Side-chain replacements in an antibody Fv designed against Helicobacter pylori triose-phosphate isomerase

The target is triose-phosphate isomerase from Helicobacter pylori, represented by this sequence: LKIHTLLIGHSERRVLLKESPSFLKEKFDFFKDKNFKIVYCIGEELITREKGFKAVKEFLSEQLETIDLNYSNLIVAYEPIWAIGTKKSASLEDIYLTHGFLKQILNQKTPLLYGGSVNAQNAKEILGIDSVDGLLIGSASWELENFKTIISFL

The starting Fv, numbered sequentially along each chain, is: VH: QVHLVQSGAEVKEPGSSVTVSCKASGGNFDESPFSWVRQAPGQGLEWMGGINLPLDTATSAQRFQGRVTFTADESTTTVYMDLSSLRSDDTAVYYCARKEYPLGGYSDSGSGNGLESWGQGTLVTVSS VL: EIVMTQSPATLSLSSGERATLSCRASRSVSKSLAWYQQKPGQAPRLLIYDASKLATGFSARFAGSGSGTEFTLTISSLQSEDSAIYYCQQYVISQPLTFGQGTKVEIK

Backbone model:
């Protein structure tokens, strides 16, 4: 398989490596010109979620404005930062609402993945949500079958 | 605490239309979905559909598609159900109901709550 | 659409007895199940959510249990104010909401 796939905008790079929106745009445009499959990661911090869903929508919309949403090899991954490594799980309703909103912005053909806290128990329920096209699995200790299935759908 | 107040009872002719309003007070109006549920005399509860205000989308149960419309007015915190082409078997009490969302959306179950708030009901009688 | 089936249709018991109401889903709803209490002339009231969590304002005499396709509502010591119709309802994400047909609980 000769697919060149790259993650851009992952939370560690935004927070720990302080990659700015302008840097992310340059990185995106460079790899777009090389026809890479790009997984563009977005996600809000807990303080934004606590301000309400309107604030979440505005924040995620701004993150999406950084890149060309019409790129045919674009995949978007939603990864709420507050649901990573905190033992706090995003509810199915939060995922449903947030993915539902993102589907209103994204091209109909752009896959939208959930990349928050996912385990073998909840993976099936999350994939049952119509607006979730797949899962982005990091180095989580998931069942190998679940990880293999997600790769096959991508 | 959320309080839902519906418009008053109506008597309608077959073939006409009805609009039932549901005014919400308390809570964040545009942060919760609303459902409409009806109950014919002596019968059980039937979900008709509703409006998901967070997403600004509406969904109708299949048996009502083409006849029912759900709308909202944020300025008056009111949701509406319009049912057209009324028949005698549309005689029922129509309820609005609302699901409450906790801030932050954390849940052990991951599925949220049921319909926590209900309006008082609106009797719509369709004469034969 | 997920069909919810309740049994029995009517449950007539004496005050102080244990009432057991059953609800079956045509396919798994996991724990996305609620119970409602409805008295004559009133709107339904949310009684149980998440299959087993008691809503505010109800006595601990009410208990819900189950997961998947089989669910039970128990009233441990039936009181006169518990006479009502009880409905189960699934609320699986992205599915039309559906209710069971109801179980009427009566005091002899």
């Amino acid at each position: 398989l000769k697919i060149h796939t790259l993650l851009i905008g992952h939370s560690e790079r935004r927070v720990l490596l302080k990659e700015s929106p302008s840097f992310l745009k340059e990185k995106f445009d460079f790899f777009k010109d090389k026809n890479f499959k790009i997984v563009y990661c977005i996600g809000e911090e807990l303080i934004t979620r606590e301000k309400g869903f309107k604030a979440v929508k505005e924040f995620l919309s701004e993150q999406l404005e950084t890149i060309d949403l019409n790129y045919s090899n674009l995949i978007v991954a939603y990864e709420p930062i507050w649901a990573i490594g905190t033992k706090k799980s995003a509810s199915l309703e939060d995922i449903y609402l947030t993915h539902g909103f993102l589907k209103q912005i994204l091209n109909q053909k752009t896959p939208l993945l959930y990349g928050g806290s996912v385990n073998a128990q909840n993976a099936k329920e999350i994939l049952g949500i119509d607006s979730v096209d797949g899962l982005l699995i990091g180095s989580a200790s998931w069942e190998l079958e679940n990880f293999k299935t997600i790769i096959s759908f991508l | 605490q959320v309080h839902l107040v519906q418009s008053g009872a109506e008597v309608k002719e077959p073939g006409s239309s009805v609009t039932v309003s549901c005014k919400a007070s308390g809570g964040n109006f545009d942060e919760s979905p609303f459902s409409w549920v009806r109950q014919a005399p002596g019968q059980g509860l039937e979900w008709m559909g509703g409006i998901n205000l967070p997403l600004d989308t509406a969904t109708s149960a299949q048996r009502f598609q083409g006849r029912v419309t759900f709308t909202a007015d944020e300025s008056t915190t009111t949701v509406y159900m319009d049912l057209s082409s009324l028949r005698s078997d549309d005689t029922a009490v129509y309820y609005c109901a609302r699901k409450e969302y906790p801030l932050g959306g954390y849940s052990d179950s991951g599925s949220g709550n049921g319909l926590e708030s209900w309006g008082q009901g609106t009797l719509v009688t369709v004469s034969s | 659409e997920i069909v919810m089936t309740q049994s029995p249709a009517t449950l007539s018991l004496s005050s102080g007895e244990r009432a057991t109401l059953s609800c079956r889903a045509s396919r798994s709803v996991s724990k996305s199940l609620a119970w409602y209490q409805q008295k004559p002339g009133q709107a339904p009231r949310l009684l149980i959510y998440d299959a087993s969590k008691l809503a505010t304002g109800f006595s601990a005499r009410f208990a819900g249990s189950g997961s998947g396709t089989e669910f039970t509502l128990t009233i441990s010591s039936l009181q006169s104010e518990d006479s009502a119709i009880y409905y189960c309802q699934q609320y699986v994400i992205s599915q039309p909401l559906t209710f069971g047909q109801g179980t009427k609980v009566e005091i002899k």

Every structure and outcome below reflects how a predictive model sees the interface, and none is a laboratory measurement.

For the first variant, which changes heavy tyrosine 101 to aspartate and heavy glycine 110 to aspartate, the model expects binding to hold. Both positions lie in CDR-H3. Heavy Tyr101 rests against target Glu93 and Leu97, whereas the aspartate finds no lasting partner. Heavy Asp110 forms a main-chain hydrogen bond with target Leu92, which the glycine only grazes. Loss and gain may offset each other, and the starting design remains the current lead.

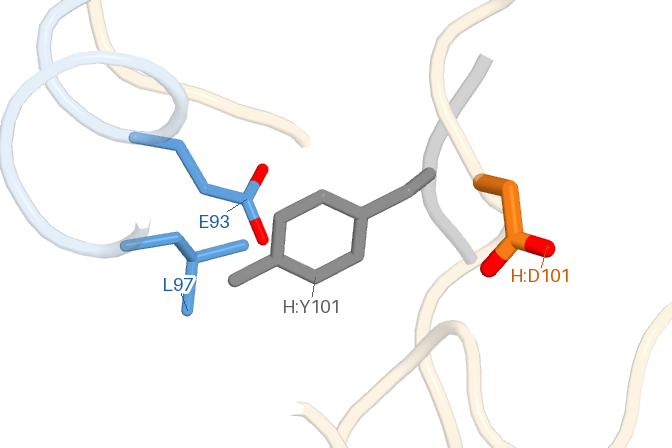
Heavy tyrosine 101 to aspartate beside target Glu93 and Leu97, with the old side chain in gray, the new one in orange and target residues in blue. Throughout, dashed lines are the polar contacts of just the one model drawn; the discussion ignores those that don't recur across predictions.

Changing heavy asparagine 52 to aspartate and light serine 94 to aspartate produces tighter predicted binding than the current lead. Both original residues merely brush the target. In CDR-H2, heavy Asp52 now hydrogen-bonds to target Tyr96. In CDR-L3, light Asp94 lies against target Tyr96 and Asp130 and hydrogen-bonds to the latter's backbone. These contacts appear to outweigh the closeness of two negative charges, although neither replacement can be credited separately. Both are carried forward.

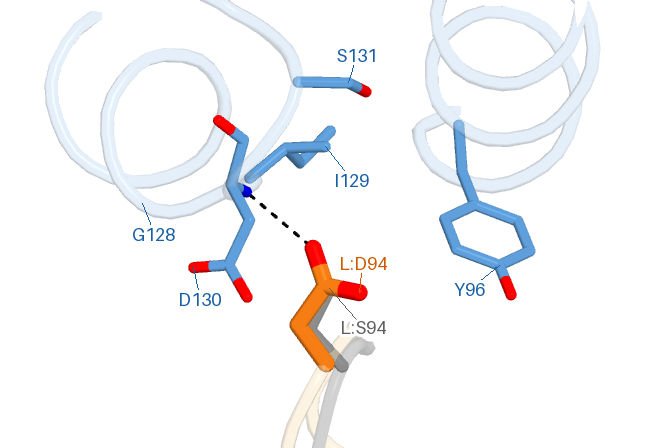
Light serine 94 to aspartate, with target Tyr96, Ile129 and Asp130.

Modeling suggests that, upon changing heavy glycine 104 to arginine and heavy glycine 105 to glutamate, the binder loses affinity. The first of these CDR-H3 glycines skims target Leu46 and Arg49, and the second skims target Trp82, Ser91 and Asp94. Neither new residue makes a stable contact, and heavy Tyr101 stops packing against target Glu93. Two long, charged side chains may keep the loop from settling on this surface. The pair is dropped.

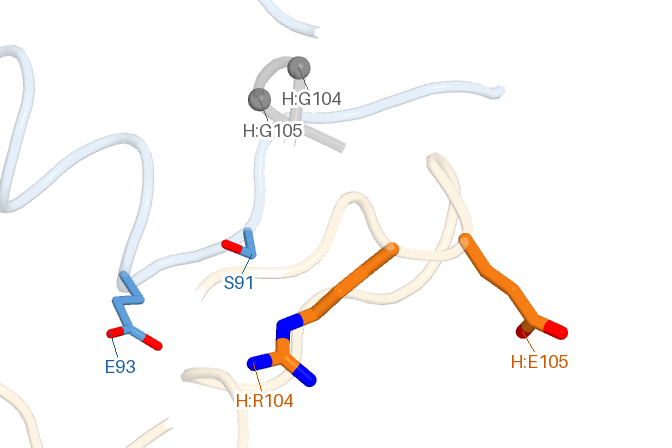
Heavy glycine 104 to arginine and glycine 105 to glutamate near target Ser91 and Glu93, with the old binder laid onto the new pose.

For heavy glycine 105 to methionine with light isoleucine 93 to valine, the model expects binding to stay about level. Heavy Met105 hydrogen-bonds to target Ser91 and Asp94 through its backbone, so these bonds need no methionine side chain. Light Val93 keeps the isoleucine's packing against target Leu92, Glu93, Tyr96 and Ile129, as suits a similar branched residue, while heavy Asp52 loses its bond to target Tyr96. The current lead is unchanged.

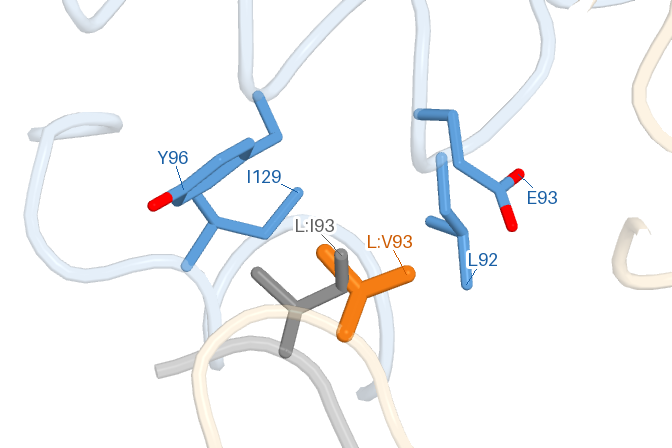
Light isoleucine 93 to valine, with target Leu92, Glu93, Tyr96 and Ile129.

Changing heavy glutamate 31 to arginine and heavy tyrosine 101 to phenylalanine produces much looser predicted binding than the current lead. Heavy Glu31, in CDR-H1, hydrogen-bonds to the backbone of target Phe53, but the arginine has no consistent contact. Heavy Phe101 preserves the ring's packing against target Glu93 and Leu97. This makes heavy position 31 the likelier cause, though the variant does not separate the two. Neither replacement is kept.

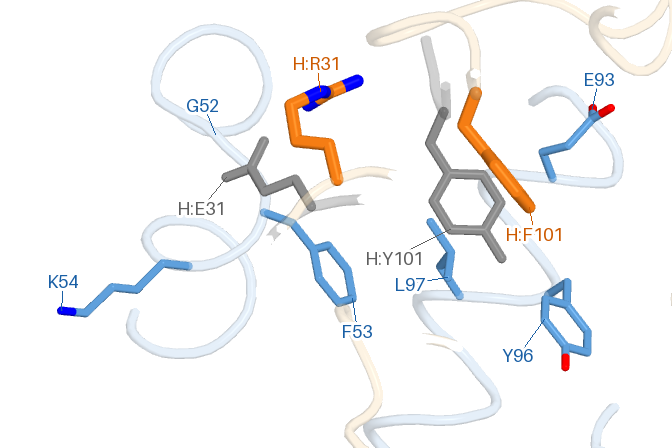
Heavy glutamate 31 to arginine and tyrosine 101 to phenylalanine, with target Phe53, Lys54, Glu93 and Leu97.

Modeling suggests that, upon changing heavy glutamate 31 to leucine and heavy tyrosine 101 to lysine, the binder loses a great deal of affinity. A leucine side chain cannot hydrogen-bond to target Phe53. Heavy Lys101 gains a salt bridge with target Asp94 but gives up target Leu97, and light Ser30 loses its hydrogen bond to target Glu125. The new charge pair apparently cannot cover these losses, and the current lead stands.

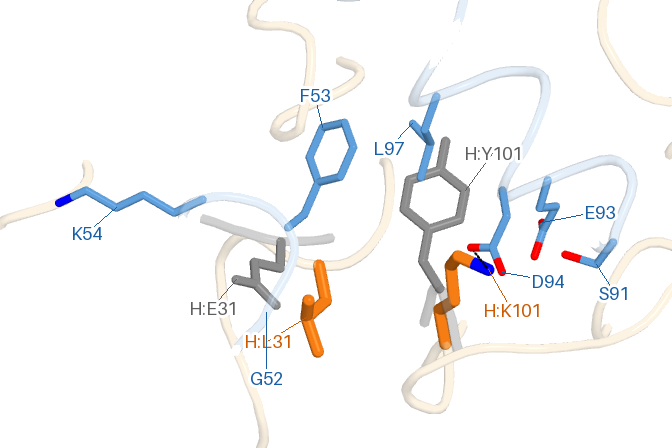
Heavy glutamate 31 to leucine and tyrosine 101 to lysine, with target Phe53, Glu93, Asp94 and Leu97.

For heavy leucine 55 to histidine, the model expects binding to fall. This CDR-H2 leucine covers a largely nonpolar helical patch formed by target Tyr96, Leu97, Gly100 and Phe101. Histidine covers the same residues and adds hydrogen bonds to the target backbone, but neighboring heavy Pro54 loses its backbone bond to target Lys57. Burying a polar ring here may cost more than its new bonds return. Leucine stays.

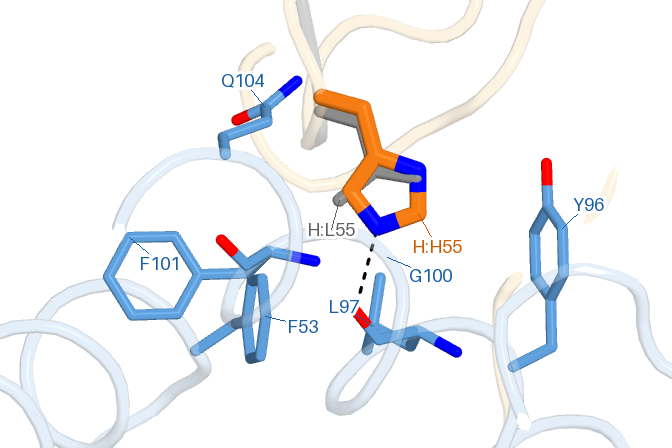
Heavy leucine 55 to histidine, with target Tyr96, Leu97, Gly100, Phe101 and Gln104.

Changing heavy threonine 57 to phenylalanine produces looser predicted binding than the current lead. The CDR-H2 threonine makes only glancing contact with target Gln104, and the larger ring finds no steady place on the target. Elsewhere, light Ile93 loses its packing against target Glu93, while heavy Glu31 and Tyr106 gain contacts. These mixed shifts do not clearly explain the decline. Threonine is retained.

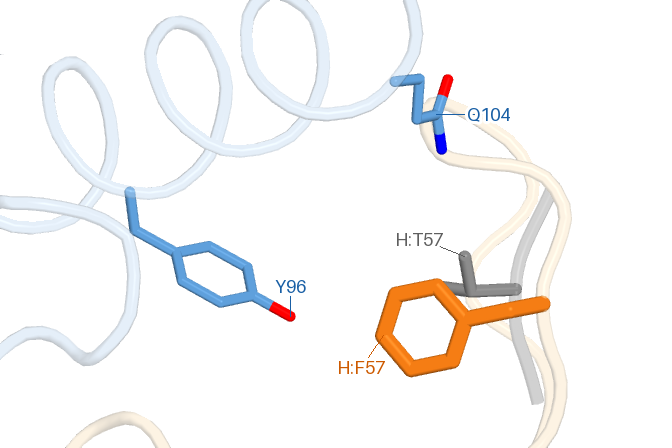
Heavy threonine 57 to phenylalanine, with target Tyr96 and Gln104.

Modeling suggests that, upon changing light isoleucine 93 to alanine, the binder suffers a large loss of affinity. The CDR-L3 isoleucine nestles among target Leu92, Glu93, Tyr96 and Ile129, of which alanine just reaches Tyr96. Heavy Asp52 also loses its bond to that tyrosine, but it does so in the tolerated valine-containing variant too, so the missing nonpolar bulk is the more plausible cause. Isoleucine is kept.

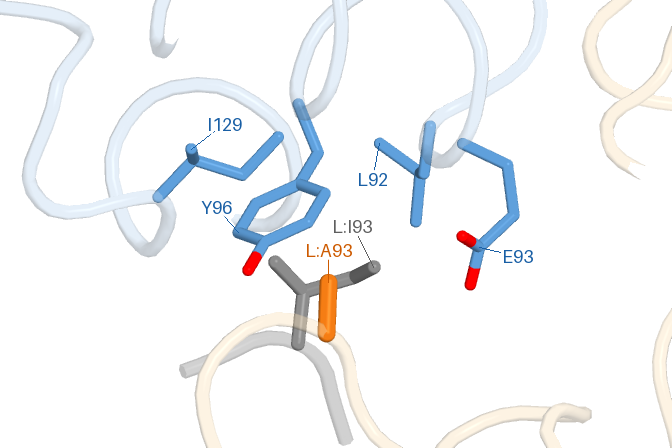
Light isoleucine 93 to alanine, with target Leu92, Glu93, Tyr96 and Ile129.

For heavy asparagine 113 to histidine with light aspartate 94 to arginine, the model expects binding to fall sharply. The CDR-H3 replacement removes only a faint contact with target Glu93. Light Arg94 forms a salt bridge with target Asp130 but loses the packing against that residue and the hydrogen bond to its backbone, and light Ser30 no longer bonds to target Glu125. Close fit may matter more here than opposite charge, although the histidine could share responsibility. Both replacements are set aside.

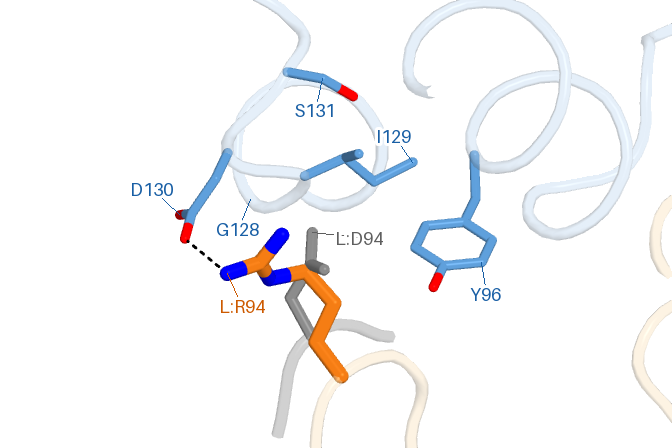
Light aspartate 94 to arginine, with target Tyr96, Ile129 and Asp130.

Changing heavy glutamate 31 to lysine, on its own, produces much looser predicted binding than the current lead. Lysine only grazes target Gly52 and Phe53, and the hydrogen bond to the latter's backbone disappears. A carboxylate probably suits this site because it can accept a bond at the start of a helix, next to the positive target Lys54. Arginine, leucine and lysine side chains all lack such an acceptor, which fits every variant at this position. Glutamate stays.

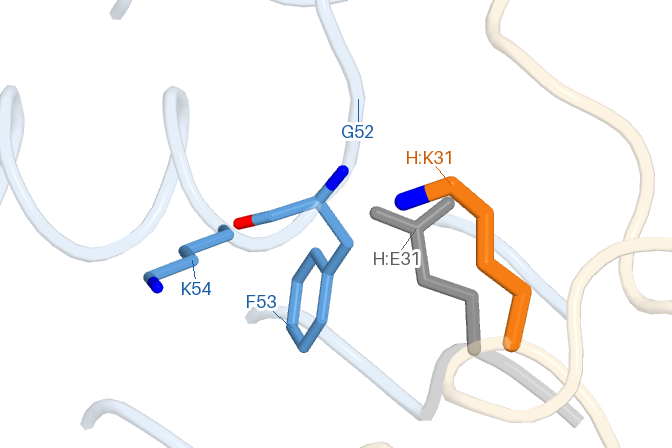
Heavy glutamate 31 to lysine, with target Gly52, Phe53 and Lys54.

Modeling suggests that, upon changing heavy proline 102 to arginine, the binder gains affinity. The proline has no stable target contact, whereas heavy Arg102 hydrogen-bonds through its backbone to target Glu93. Further along CDR-H3, heavy Leu103 now meets target Leu97, the heavy Gly104 backbone bonds to target Asp94, and heavy Tyr106 rests against target Trp82. Proline restricts the backbone and lacks an amide hydrogen, so its removal may matter more than the added charge. This variant becomes the current lead.

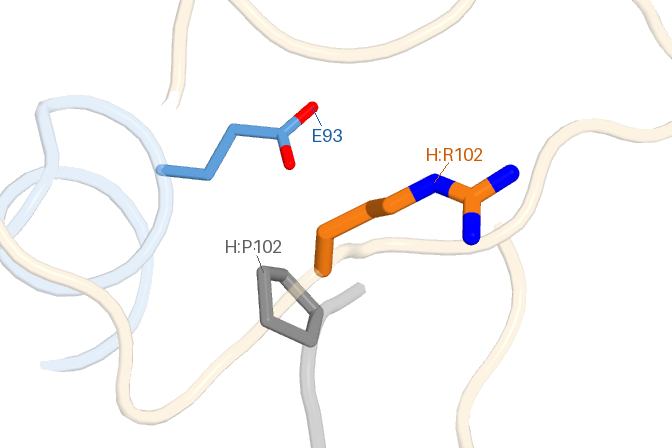
Heavy proline 102 to arginine, with target Glu93.

For heavy leucine 103 to glycine with heavy tyrosine 106 to phenylalanine, the model expects binding to fall. Glycine gives up the leucine's packing against target Asp94 and Leu97. Heavy Phe106 still sits among target Trp82, Ala83, Thr86 and Lys88, but has no hydroxyl to bond to the backbone of that tryptophan. Heavy Arg102 also loses its bond to target Glu93. Either replacement could be responsible, and new bonds from heavy Tyr101 to target Arg49 and Asp94 seem not to compensate. Neither is adopted.

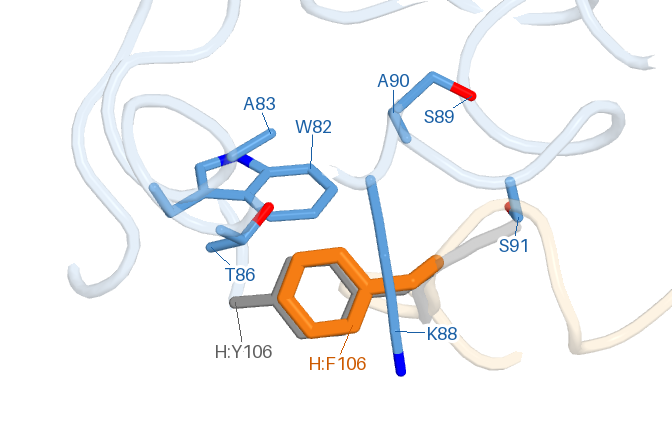
Heavy tyrosine 106 to phenylalanine, with target Trp82, Ala83, Thr86 and Lys88.

Changing heavy proline 33 to alanine produces tighter predicted binding than the current lead. Neither residue at this CDR-H1 position makes a lasting target contact. Heavy Leu103 gains packing against target Phe53, while the hydrogen bonds from heavy Asp52 to target Tyr96 and from heavy Arg102 to target Glu93 are lost. The contacts alone do not explain the gain, which may reflect an indirect adjustment of the loops. Alanine is carried forward.

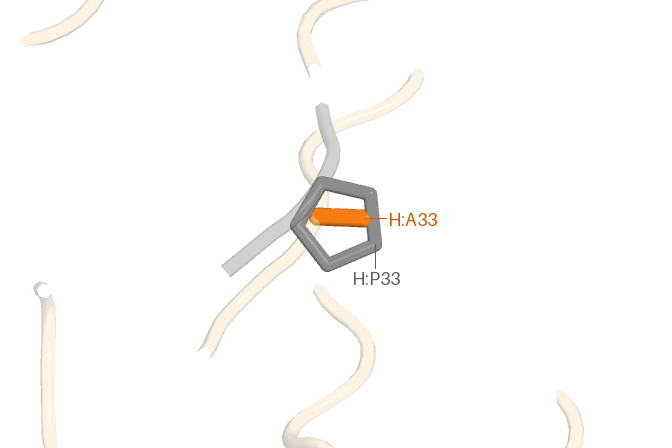
Heavy proline 33 to alanine, with no target residue close enough to be drawn.

Modeling suggests that, upon changing heavy serine 107 to phenylalanine, the binder retains about the same affinity. This CDR-H3 position keeps its main-chain bond with target Ser89 and trades the serine's side-chain bond for ring contacts with target Leu92, Asn122 and Glu125. Heavy Ser109 gains a bond to target Glu125, but heavy Asp108 loses its salt bridge with target Lys88, and heavy Tyr106 leaves target Thr86. The exchanges appear to balance, and serine stays.

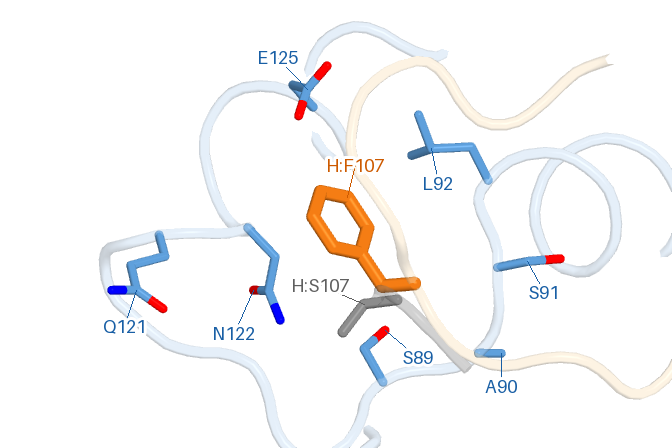
Heavy serine 107 to phenylalanine, with target Ser89, Leu92, Asn122 and Glu125.

The best design overall combines heavy proline 33 to alanine, heavy asparagine 52 to aspartate, heavy proline 102 to arginine and light serine 94 to aspartate. It is predicted to bind far better than the starting Fv, and its sequence is: VH: QVHLVQSGAEVKEPGSSVTVSCKASGGNFDESAFSWVRQAPGQGLEWMGGIDLPLDTATSAQRFQGRVTFTADESTTTVYMDLSSLRSDDTAVYYCARKEYRLGGYSDSGSGNGLESWGQGTLVTVSS VL: EIVMTQSPATLSLSSGERATLSCRASRSVSKSLAWYQQKPGQAPRLLIYDASKLATGFSARFAGSGSGTEFTLTISSLQSEDSAIYYCQQYVIDQPLTFGQGTKVEIK

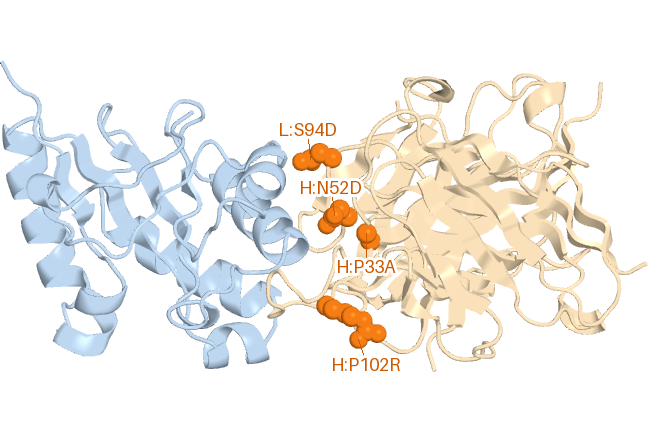
The whole final complex, with the target in pale blue, the binder in pale orange and side chains that differ from the start as orange spheres.

Taken together, the predictions favor nonpolar cover for the target helix that carries Leu92, Tyr96, Leu97 and Phe101. That means a branched aliphatic residue at light 93 and leucine at heavy 55, supported by heavy Pro54 and Leu103. Heavy Tyr101 also lies on this helix but appears more replaceable. Around the helix, the predictions favor acidic side chains, most clearly glutamate at heavy 31 against the backbone of target Phe53. Aspartates at heavy 52 and light 94 are supported as a pair, though only the latter keeps its hydrogen bond in the final complex. That complex also has salt bridges, not tested directly, from heavy Asp30 and Glu74 to target Lys54, heavy Lys99 to target Glu93, and heavy Asp108 to target Lys88.

The favored CDR-H3 lays its backbone along target Ser89, Ser91 and Asp94 and sets heavy Tyr106 beside target Trp82. Arginine at heavy 102 and, in CDR-H1, alanine at heavy 33 are both preferred to proline. The predictions argue against removing the acid at heavy 31, shrinking light 93 to alanine, and placing histidine at heavy 55 or phenylalanine at heavy 57. Paired replacements add less certain warnings against long charged residues at heavy 104 and 105, arginine at light 94, and trimming heavy Leu103 and Tyr106. On this target, a new salt bridge or hydrogen bond is no assurance of better predicted binding when it comes at the expense of an existing close fit.